Student: The target is a Replication protein A OB domain-containing protein from Rotaria, possibly one domain of it: MLCIIFYIRYRWKLHAIVSCKHPKRTFSNLNGEGEISTFDLVDNTSAINLIAFNLDSYIMSNKLIEGQSYEFDGLSIRSVDDLYKKLPHEFQLMVNKTTTVREITMSFNYELTYNFINLNRIETLPLNSIIDVEVTVLRDYGITAGITNGNSWVRREIHAAQDGVHIKLTLWNEQAKTIPKSIIQKTLKIKNIKVDFFNGSRTLVTMANTRIAII

The starting minibinder is: DAERALERAFERLERAYENRSDAFDEWRRSPGGLSRPFFLPERLQREYDEAFDVYEAALRAWERSR

This is the structural model for those sequences.
Amino acid sequence: MLCIIFYIRYRWKLHAIVSCKHPKRTFSNLNGEGEISTFDLVDNTSAINLIAFNLDSYIMSNKLIEGQSYEFDGLSIRSVDDLYKKLPHEFQLMVNKTTTVREITMSFNYELTYNFINLNRIETLPLNSIIDVEVTVLRDYGITAGITNGNSWVRREIHAAQDGVHIKLTLWNEQAKTIPKSIIQKTLKIKNIKVDFFNGSRTLVTMANTRIAII
Amino acid sequence: DAERALERAFERLERAYENRSDAFDEWRRSPGGLSRPFFLPERLQREYDEAFDVYEAALRAWERSR
């Protein structure tokens, strides 16, 4: 009974908005294949990541809606800092067998939390790294459309810079369509953009959960 | 005794949770699993919901007995 008593004594409720719903991922390990969902949660003071595995991932990814407020109860806290880093810890929340979620009405202005990476560091990052950047638009090459393997796509290429460092941005589908035409010389704050490689250099490519703010 | 009732309720909840997880895992391992919808059997969901209700009641009773 020691484990259950410990969890009960530290049980708490969280009221938060789902500010970002990340694409579901799959993994393989010694126990077979599984799935992972992650969500950014915000309240009026802070932001934290929520993770769910397997059936919990399936349930939460089908239940949680971006922009909607929830009360979470029975969550676990998980450290993401491990023995290899020796750095200040980072925590995330995890869904477990005692977790409940109910929709609530909560409204407040919130800003996305960014962890900006300077463009001059992109060449040292692993491919497929997901980062946040702040860049100035130098050129916008406009929208191109096509079909690959029966799937239609829309693409918009942008040449951007930060502090003299240049990079190509590729915006896909809805991000390509919803960004206005008059963005040259505007600053973009971009959350959750992927480091990719094309034609001999690193590029940045949007994903379904990429968020772009135009300043 | 409130503690023992809570322990039994938690173990029941764990079993019901695992039964749901096993059904999901079986669906996922079947041919075409992730590409087709998962339908959780109503019996397994009901067993989990009932176990959760008993767990919450036992938890409240234990909290009052402290």

Tutor: Every structure and binding outcome here comes from prediction, not measurement.

Student: What happens with Ser21Gln and Phe39Glu in the binder?

Tutor: Predicted binding is improved, and this mutant becomes the incumbent. Ser21, in helix 1, only grazes target Leu55, whereas the longer glutamine rests against it and hydrogen-bonds to its backbone. Loop position 39 makes no lasting contact either way, so Gln21 is the likelier contributor, though neither replacement is tested alone.

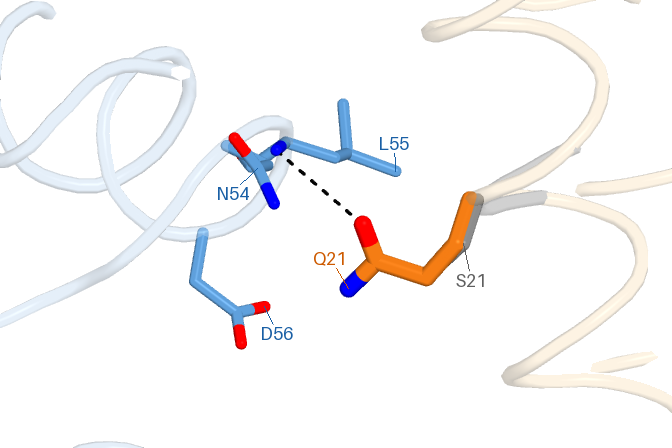
Ser21Gln is shown with the old side chain gray, the new one orange, and target Asn54, Leu55 and Asp56 blue. In every panel, a dashed line is a polar contact in that particular model; the discussion ignores those that don't recur across predictions.

Student: What about Glu3Lys with Leu13Ile?

Tutor: This is a poorer predicted binder, so the incumbent stays. In helix 1, Lys3 brushes target Ile5, where glutamate had no stable partner. Leu13 lightly touches target Lys97 and Thr98, while isoleucine reaches only Lys97. Such faint contacts explain little, although isoleucine generally suits a helix less well than leucine.

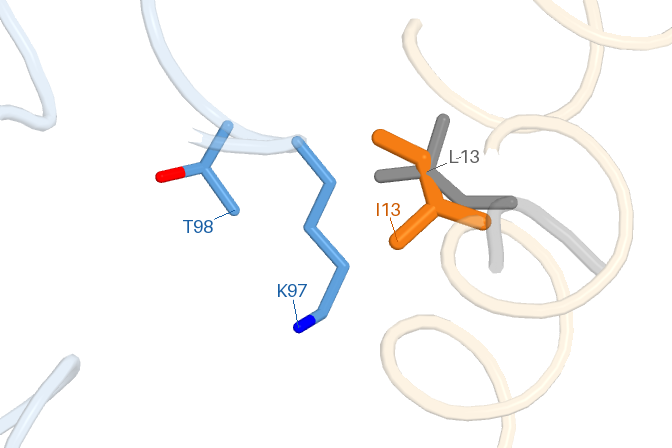
Leu13Ile is shown beside target Lys97 and Thr98.

Student: And Glu3Asp with Phe52Leu?

Tutor: Predicted binding is essentially unchanged, and neither is kept. Asp3 just reaches target Met1. In helix 2, Phe52 lies against target Thr98 and Thr100, and the smaller leucine retains only Thr100. Binder Leu13 now settles onto Thr98, which may compensate.

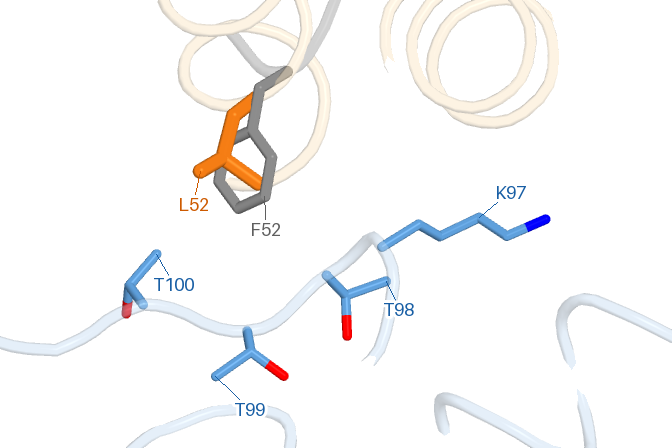
Phe52Leu appears with target Lys97, Thr98, Thr99 and Thr100.

Student: How do Glu14Asp and Tyr17Phe fare?

Tutor: The mutant scores below the incumbent and is dropped. In helix 1, Asp14 stays against target Lys97 and adds a salt bridge to it. Phe17 still meets target Asp56 and Lys97, but lacks the hydroxyl that hydrogen-bonds to Asp56, and loses contact with target Asn96. Those losses may outweigh the new charge pair.

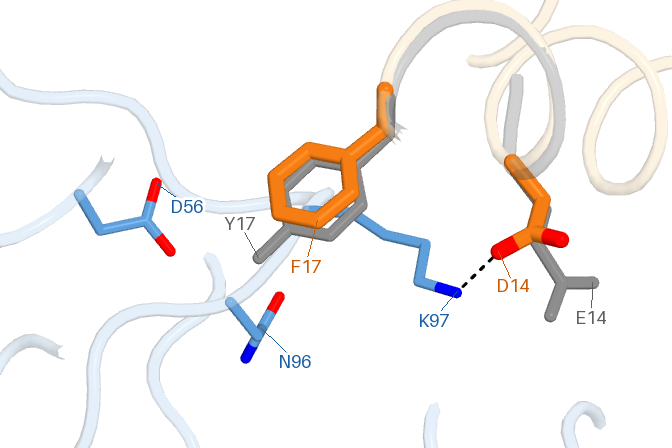
Tyr17Phe and Glu14Asp are drawn with target Asp56, Asn96 and Lys97.

Student: What do Arg20Glu and Glu63Tyr do?

Tutor: Together they are predicted to be neutral, so the incumbent stands. In helix 2, Tyr63 leans on target Arg11, where glutamate had no regular contact. In helix 1, Glu20 only skims target Leu55, which arginine lay against, and binder Gln21 loses its packing there too. The gain and losses may cancel.

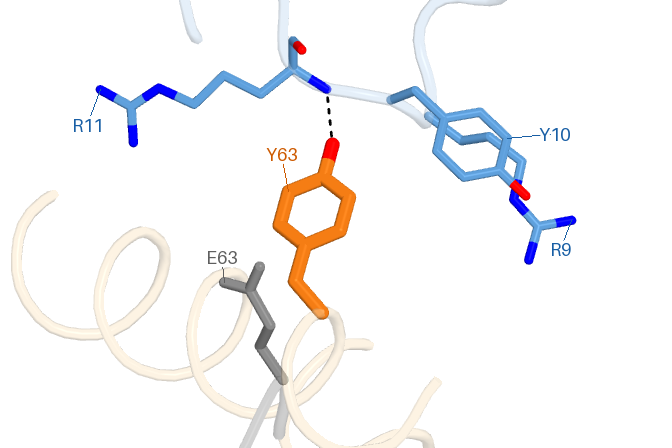
Glu63Tyr is shown near target Arg9, Tyr10 and Arg11.

Student: What about Phe24Asp with Phe52Lys?

Tutor: Predicted binding is greatly reduced, and both are discarded. The Phe24 ring, in helix 1, spans target Asn54, Leu55 and Tyr58; aspartate keeps only Leu55, hydrogen-bonding to its backbone. Lys52 exchanges packing against target Thr98 and Thr100 for a hydrogen bond to the backbone of target Thr99. Elsewhere, binder Leu13 gains Thr98 and binder Arg20 forms a salt bridge with target Asp56, but these additions apparently cannot replace two aromatic surfaces.

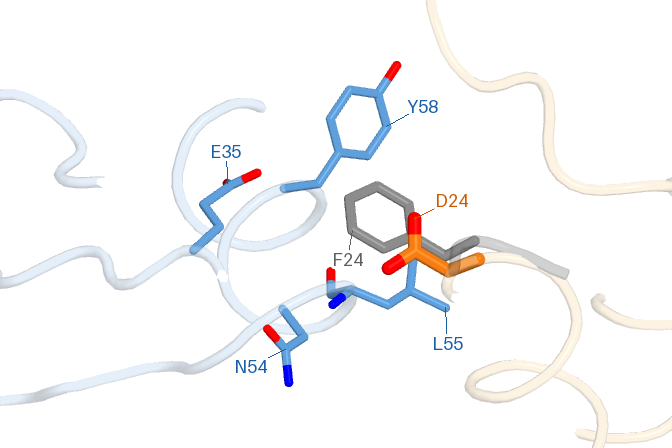
Phe24Asp appears among target Glu35, Asn54, Leu55 and Tyr58.

Student: And Glu7Tyr with Tyr48Glu?

Tutor: This mutant scores far below the incumbent, which stays. Beforehand, Glu7 in helix 1 rests on target Met1, and Tyr48 in helix 2 hydrogen-bonds to the backbone of target Lys97. The mutant cannot be placed reliably, so its contacts are unknown. A charged glutamate cannot donate a hydrogen bond as tyrosine can, which is one possible cause.

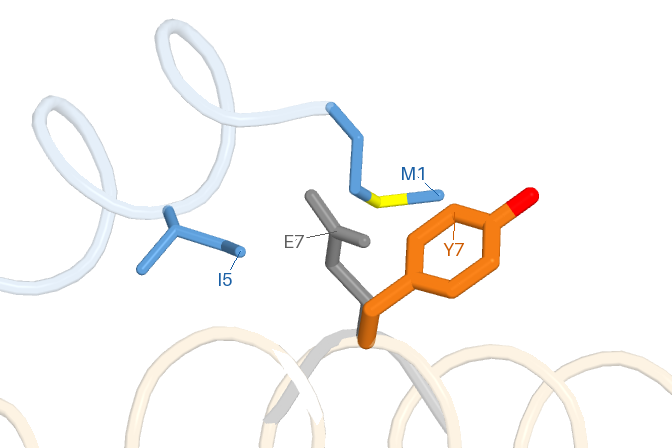
Glu7Tyr is laid onto the incumbent's pose beside target Met1 and Ile5.

Student: How about Leu13Gln and Arg66Ile?

Tutor: They are expected to hurt considerably and are not kept. Gln13 replaces leucine's light touches with a hydrogen bond to the backbone of target Lys97, while binder Tyr48 loses its own, suggesting competition. Binder Arg20 also leaves target Leu55, and binder Arg28 loses its salt bridge with target Glu35. Terminal Ile66 removes a like charge near target Arg9 but finds no partner.

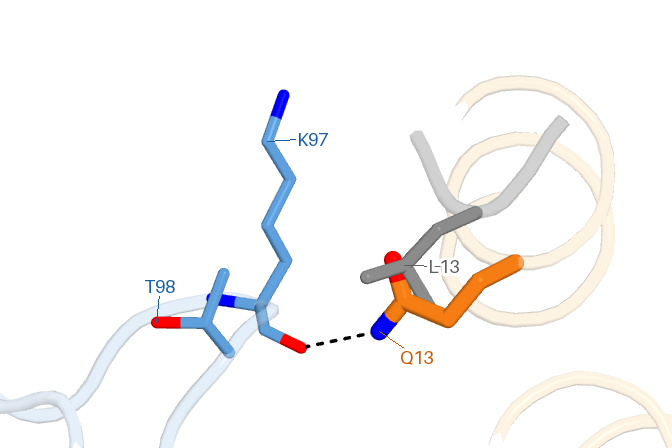
Leu13Gln is drawn with target Lys97 and Thr98.

Student: What follows from Phe24Met and Pro37Ala?

Tutor: Predicted binding is reduced, so the incumbent remains. Met24 holds none of the ring's contacts, and Ala37, in the loop, loses proline's slight touch on target Tyr58. The binder shifts, and its Glu7 leaves target Met1. Hydrophobicity alone may be insufficient at position 24, though losing proline's rigidity could also matter.

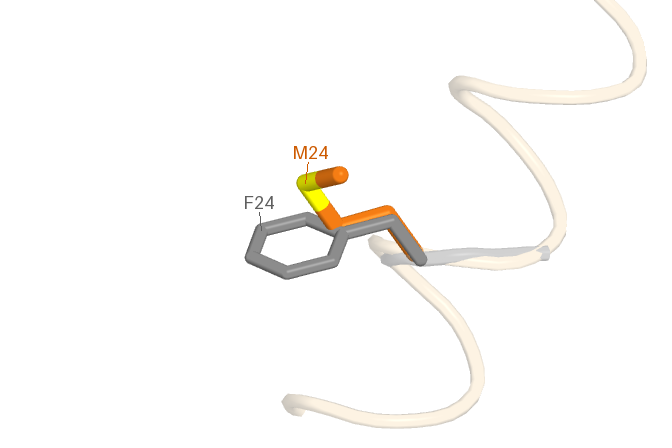
Phe24Met is shown with the old binder laid onto the new pose and no target residue close enough to draw.

Student: And Arg20Val with Arg66Gln?

Tutor: This is a much poorer predicted binder and is set aside. Val20 still meets target Leu55, and Gln66 grazes target Arg9 without arginine's like charge. However, binder Tyr17 trades packing against target Asp56 and Asn96 for Leu55, while binder Phe10 gains target Thr98. That rearrangement may be costly; the replaced residues' own contacts do not explain the drop.

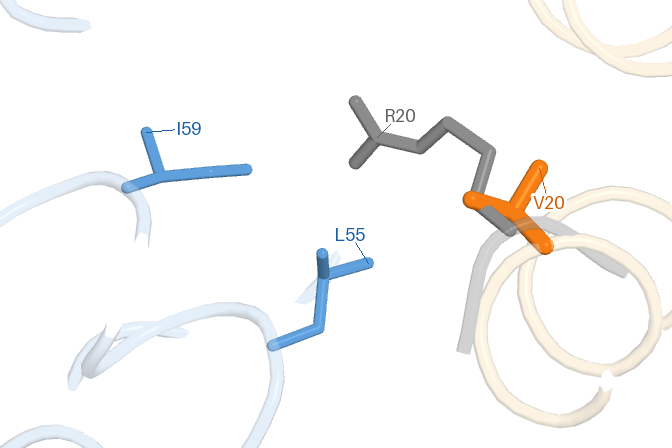
Arg20Val appears beside target Leu55 and Ile59.

Student: What about Leu6Lys and Tyr48His?

Tutor: The pair is predicted to be strongly deleterious and is dropped. Position 6, in helix 1, has no persistent contact either way. His48 scarcely reaches target Lys97 and is probably too short for tyrosine's backbone hydrogen bond. Binder Glu7, Phe10 and Gln21 lose packing against target Met1, Ile4 and Leu55, respectively, and binder Glu56 approaches the like-charged target Asp73.

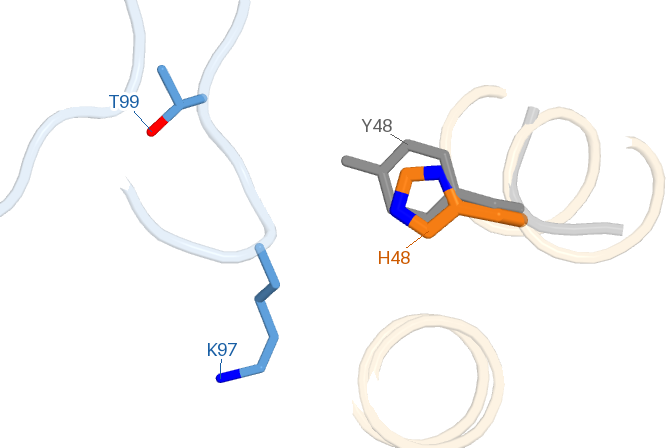
Tyr48His is shown with target Lys97 and Thr99.

Student: How do Tyr17Met and Tyr48Asn compare?

Tutor: They score far below the incumbent, and neither is retained. No dependable pose emerges, so the new contacts are unknown. Removing both tyrosines plausibly costs their hydrogen bonds to target Asp56 and the backbone of target Lys97, but their shares cannot be separated.

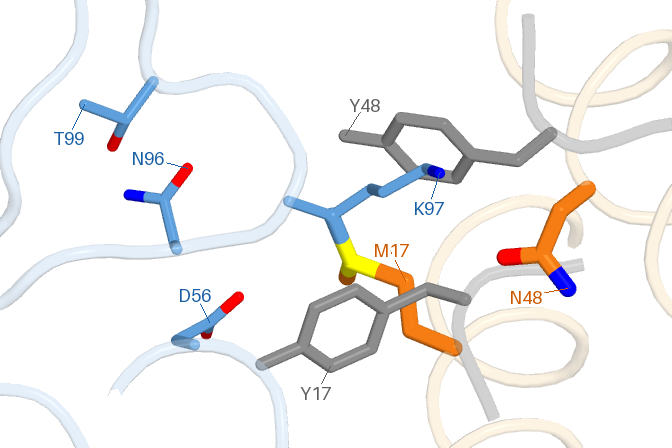
Tyr17Met and Tyr48Asn are drawn with target Asp56, Asn96, Lys97 and Thr99.

Student: And Glu14Leu with Phe24Trp?

Tutor: Predicted binding is sharply reduced, leaving the incumbent in place. Position 14 moves from target Lys97 to Thr98. Trp24 keeps target Asn54 and Leu55 but exchanges Tyr58 for Glu35. The binder shifts: its Glu7 moves from target Met1 to Ile5, its Phe10 leaves target Lys97 for Ile8 and Thr98, and its Tyr17 loses target Asn96. Either the bulkier ring or the lost acid beside Lys97 could be displacing helix 1.

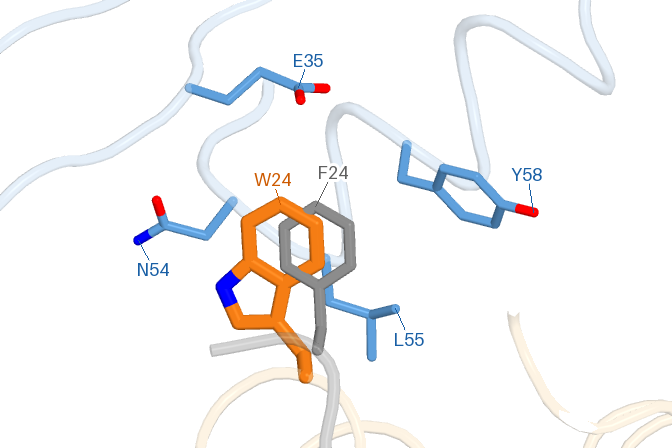
Phe24Trp appears with target Glu35, Asn54, Leu55 and Tyr58.

Student: What about Arg28Trp with Tyr55Trp?

Tutor: This is a better predicted binder and becomes the incumbent. In helix 1, Trp28 gives up arginine's salt bridge with target Glu35 to lie across target Thr26, Glu33 and Gly34. A broad ring probably suits these strands, where glycine leaves the backbone accessible. In helix 2, Trp55 keeps target Thr98 and swaps Ile8 for Arg11, whose side chain can pair well with aromatic rings. Either replacement, or both, could supply the gain.

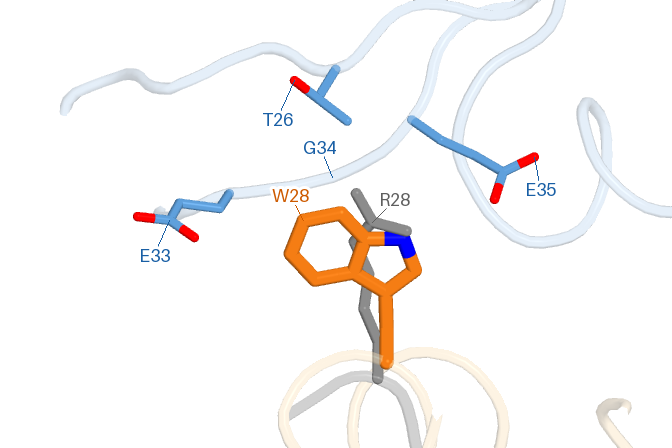
Arg28Trp is shown with target Thr26, Glu33, Gly34 and Glu35.

Student: And Asp25Ser with Leu40Thr?

Tutor: They are expected to help, and both are carried forward. Ser25, in helix 1, loses aspartate's faint contact with target Asn54. Thr40, in the loop, brushes target Leu55, where leucine had no consistent partner. These changes hardly explain the gain, but binder Trp27 now rests against target Tyr58, so the benefit may be indirect.

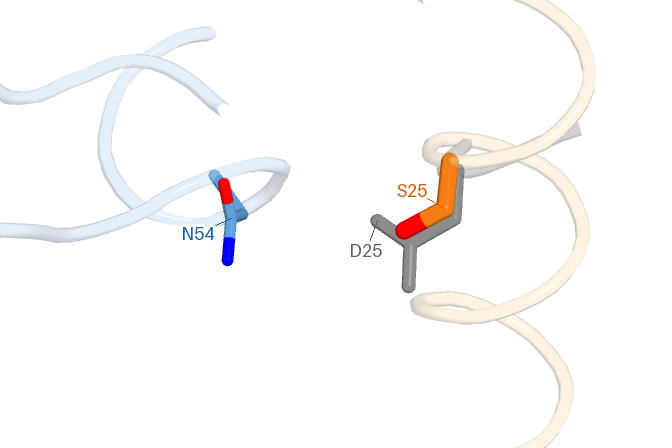
Asp25Ser is drawn beside target Asn54.

Student: Which design is best overall?

Tutor: This last incumbent, which scores far above the start and has a confidently predicted interface. It carries Ser21Gln, Asp25Ser, Arg28Trp, Phe39Glu, Leu40Thr and Tyr55Trp: DAERALERAFERLERAYENRQDAFSEWWRSPGGLSRPFETPERLQREYDEAFDVWEAALRAWERSR

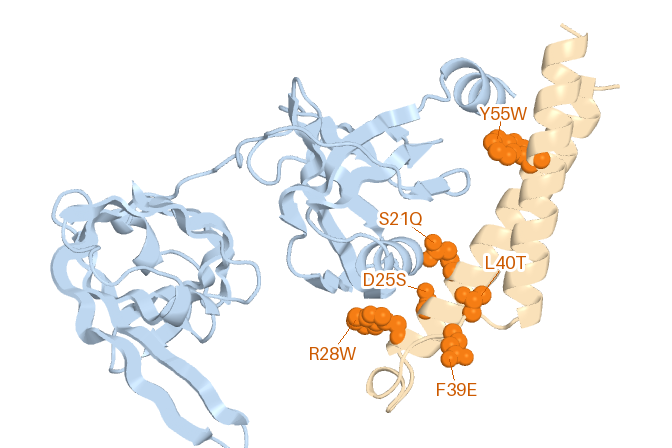
The final complex shows the target in pale blue and the binder in pale orange, with side chains that differ from the start as orange spheres.

Student: So what does this target want from a binder?

Tutor: The predictions favor broad aromatic packing with a few well-placed hydrogen bonds. Around target Leu55 and Tyr58, they favor binder Phe24, Trp27 and Phe38, with Gln21 reaching the backbone. Around target Asp56 and Lys97, they favor binder Tyr17 and Tyr48, whose hydroxyls can hydrogen-bond, alongside Glu14. Large rings suit binder positions 28 and 55, facing target Gly34 and Arg11 respectively. Binder Leu6, Phe10, Leu59 and Trp62 cover the hydrophobic patch at target Ile4 and Ile8, and binder position 52 appears to accept phenylalanine or leucine.

Since the replacements come in pairs, each warning is an inference. The predictions disfavor replacing binder Tyr17 or Tyr48, putting aspartate, methionine or tryptophan at position 24, introducing glutamine at 13 or valine at 20, and trading aromatic packing for charged side chains, even when new hydrogen bonds appear.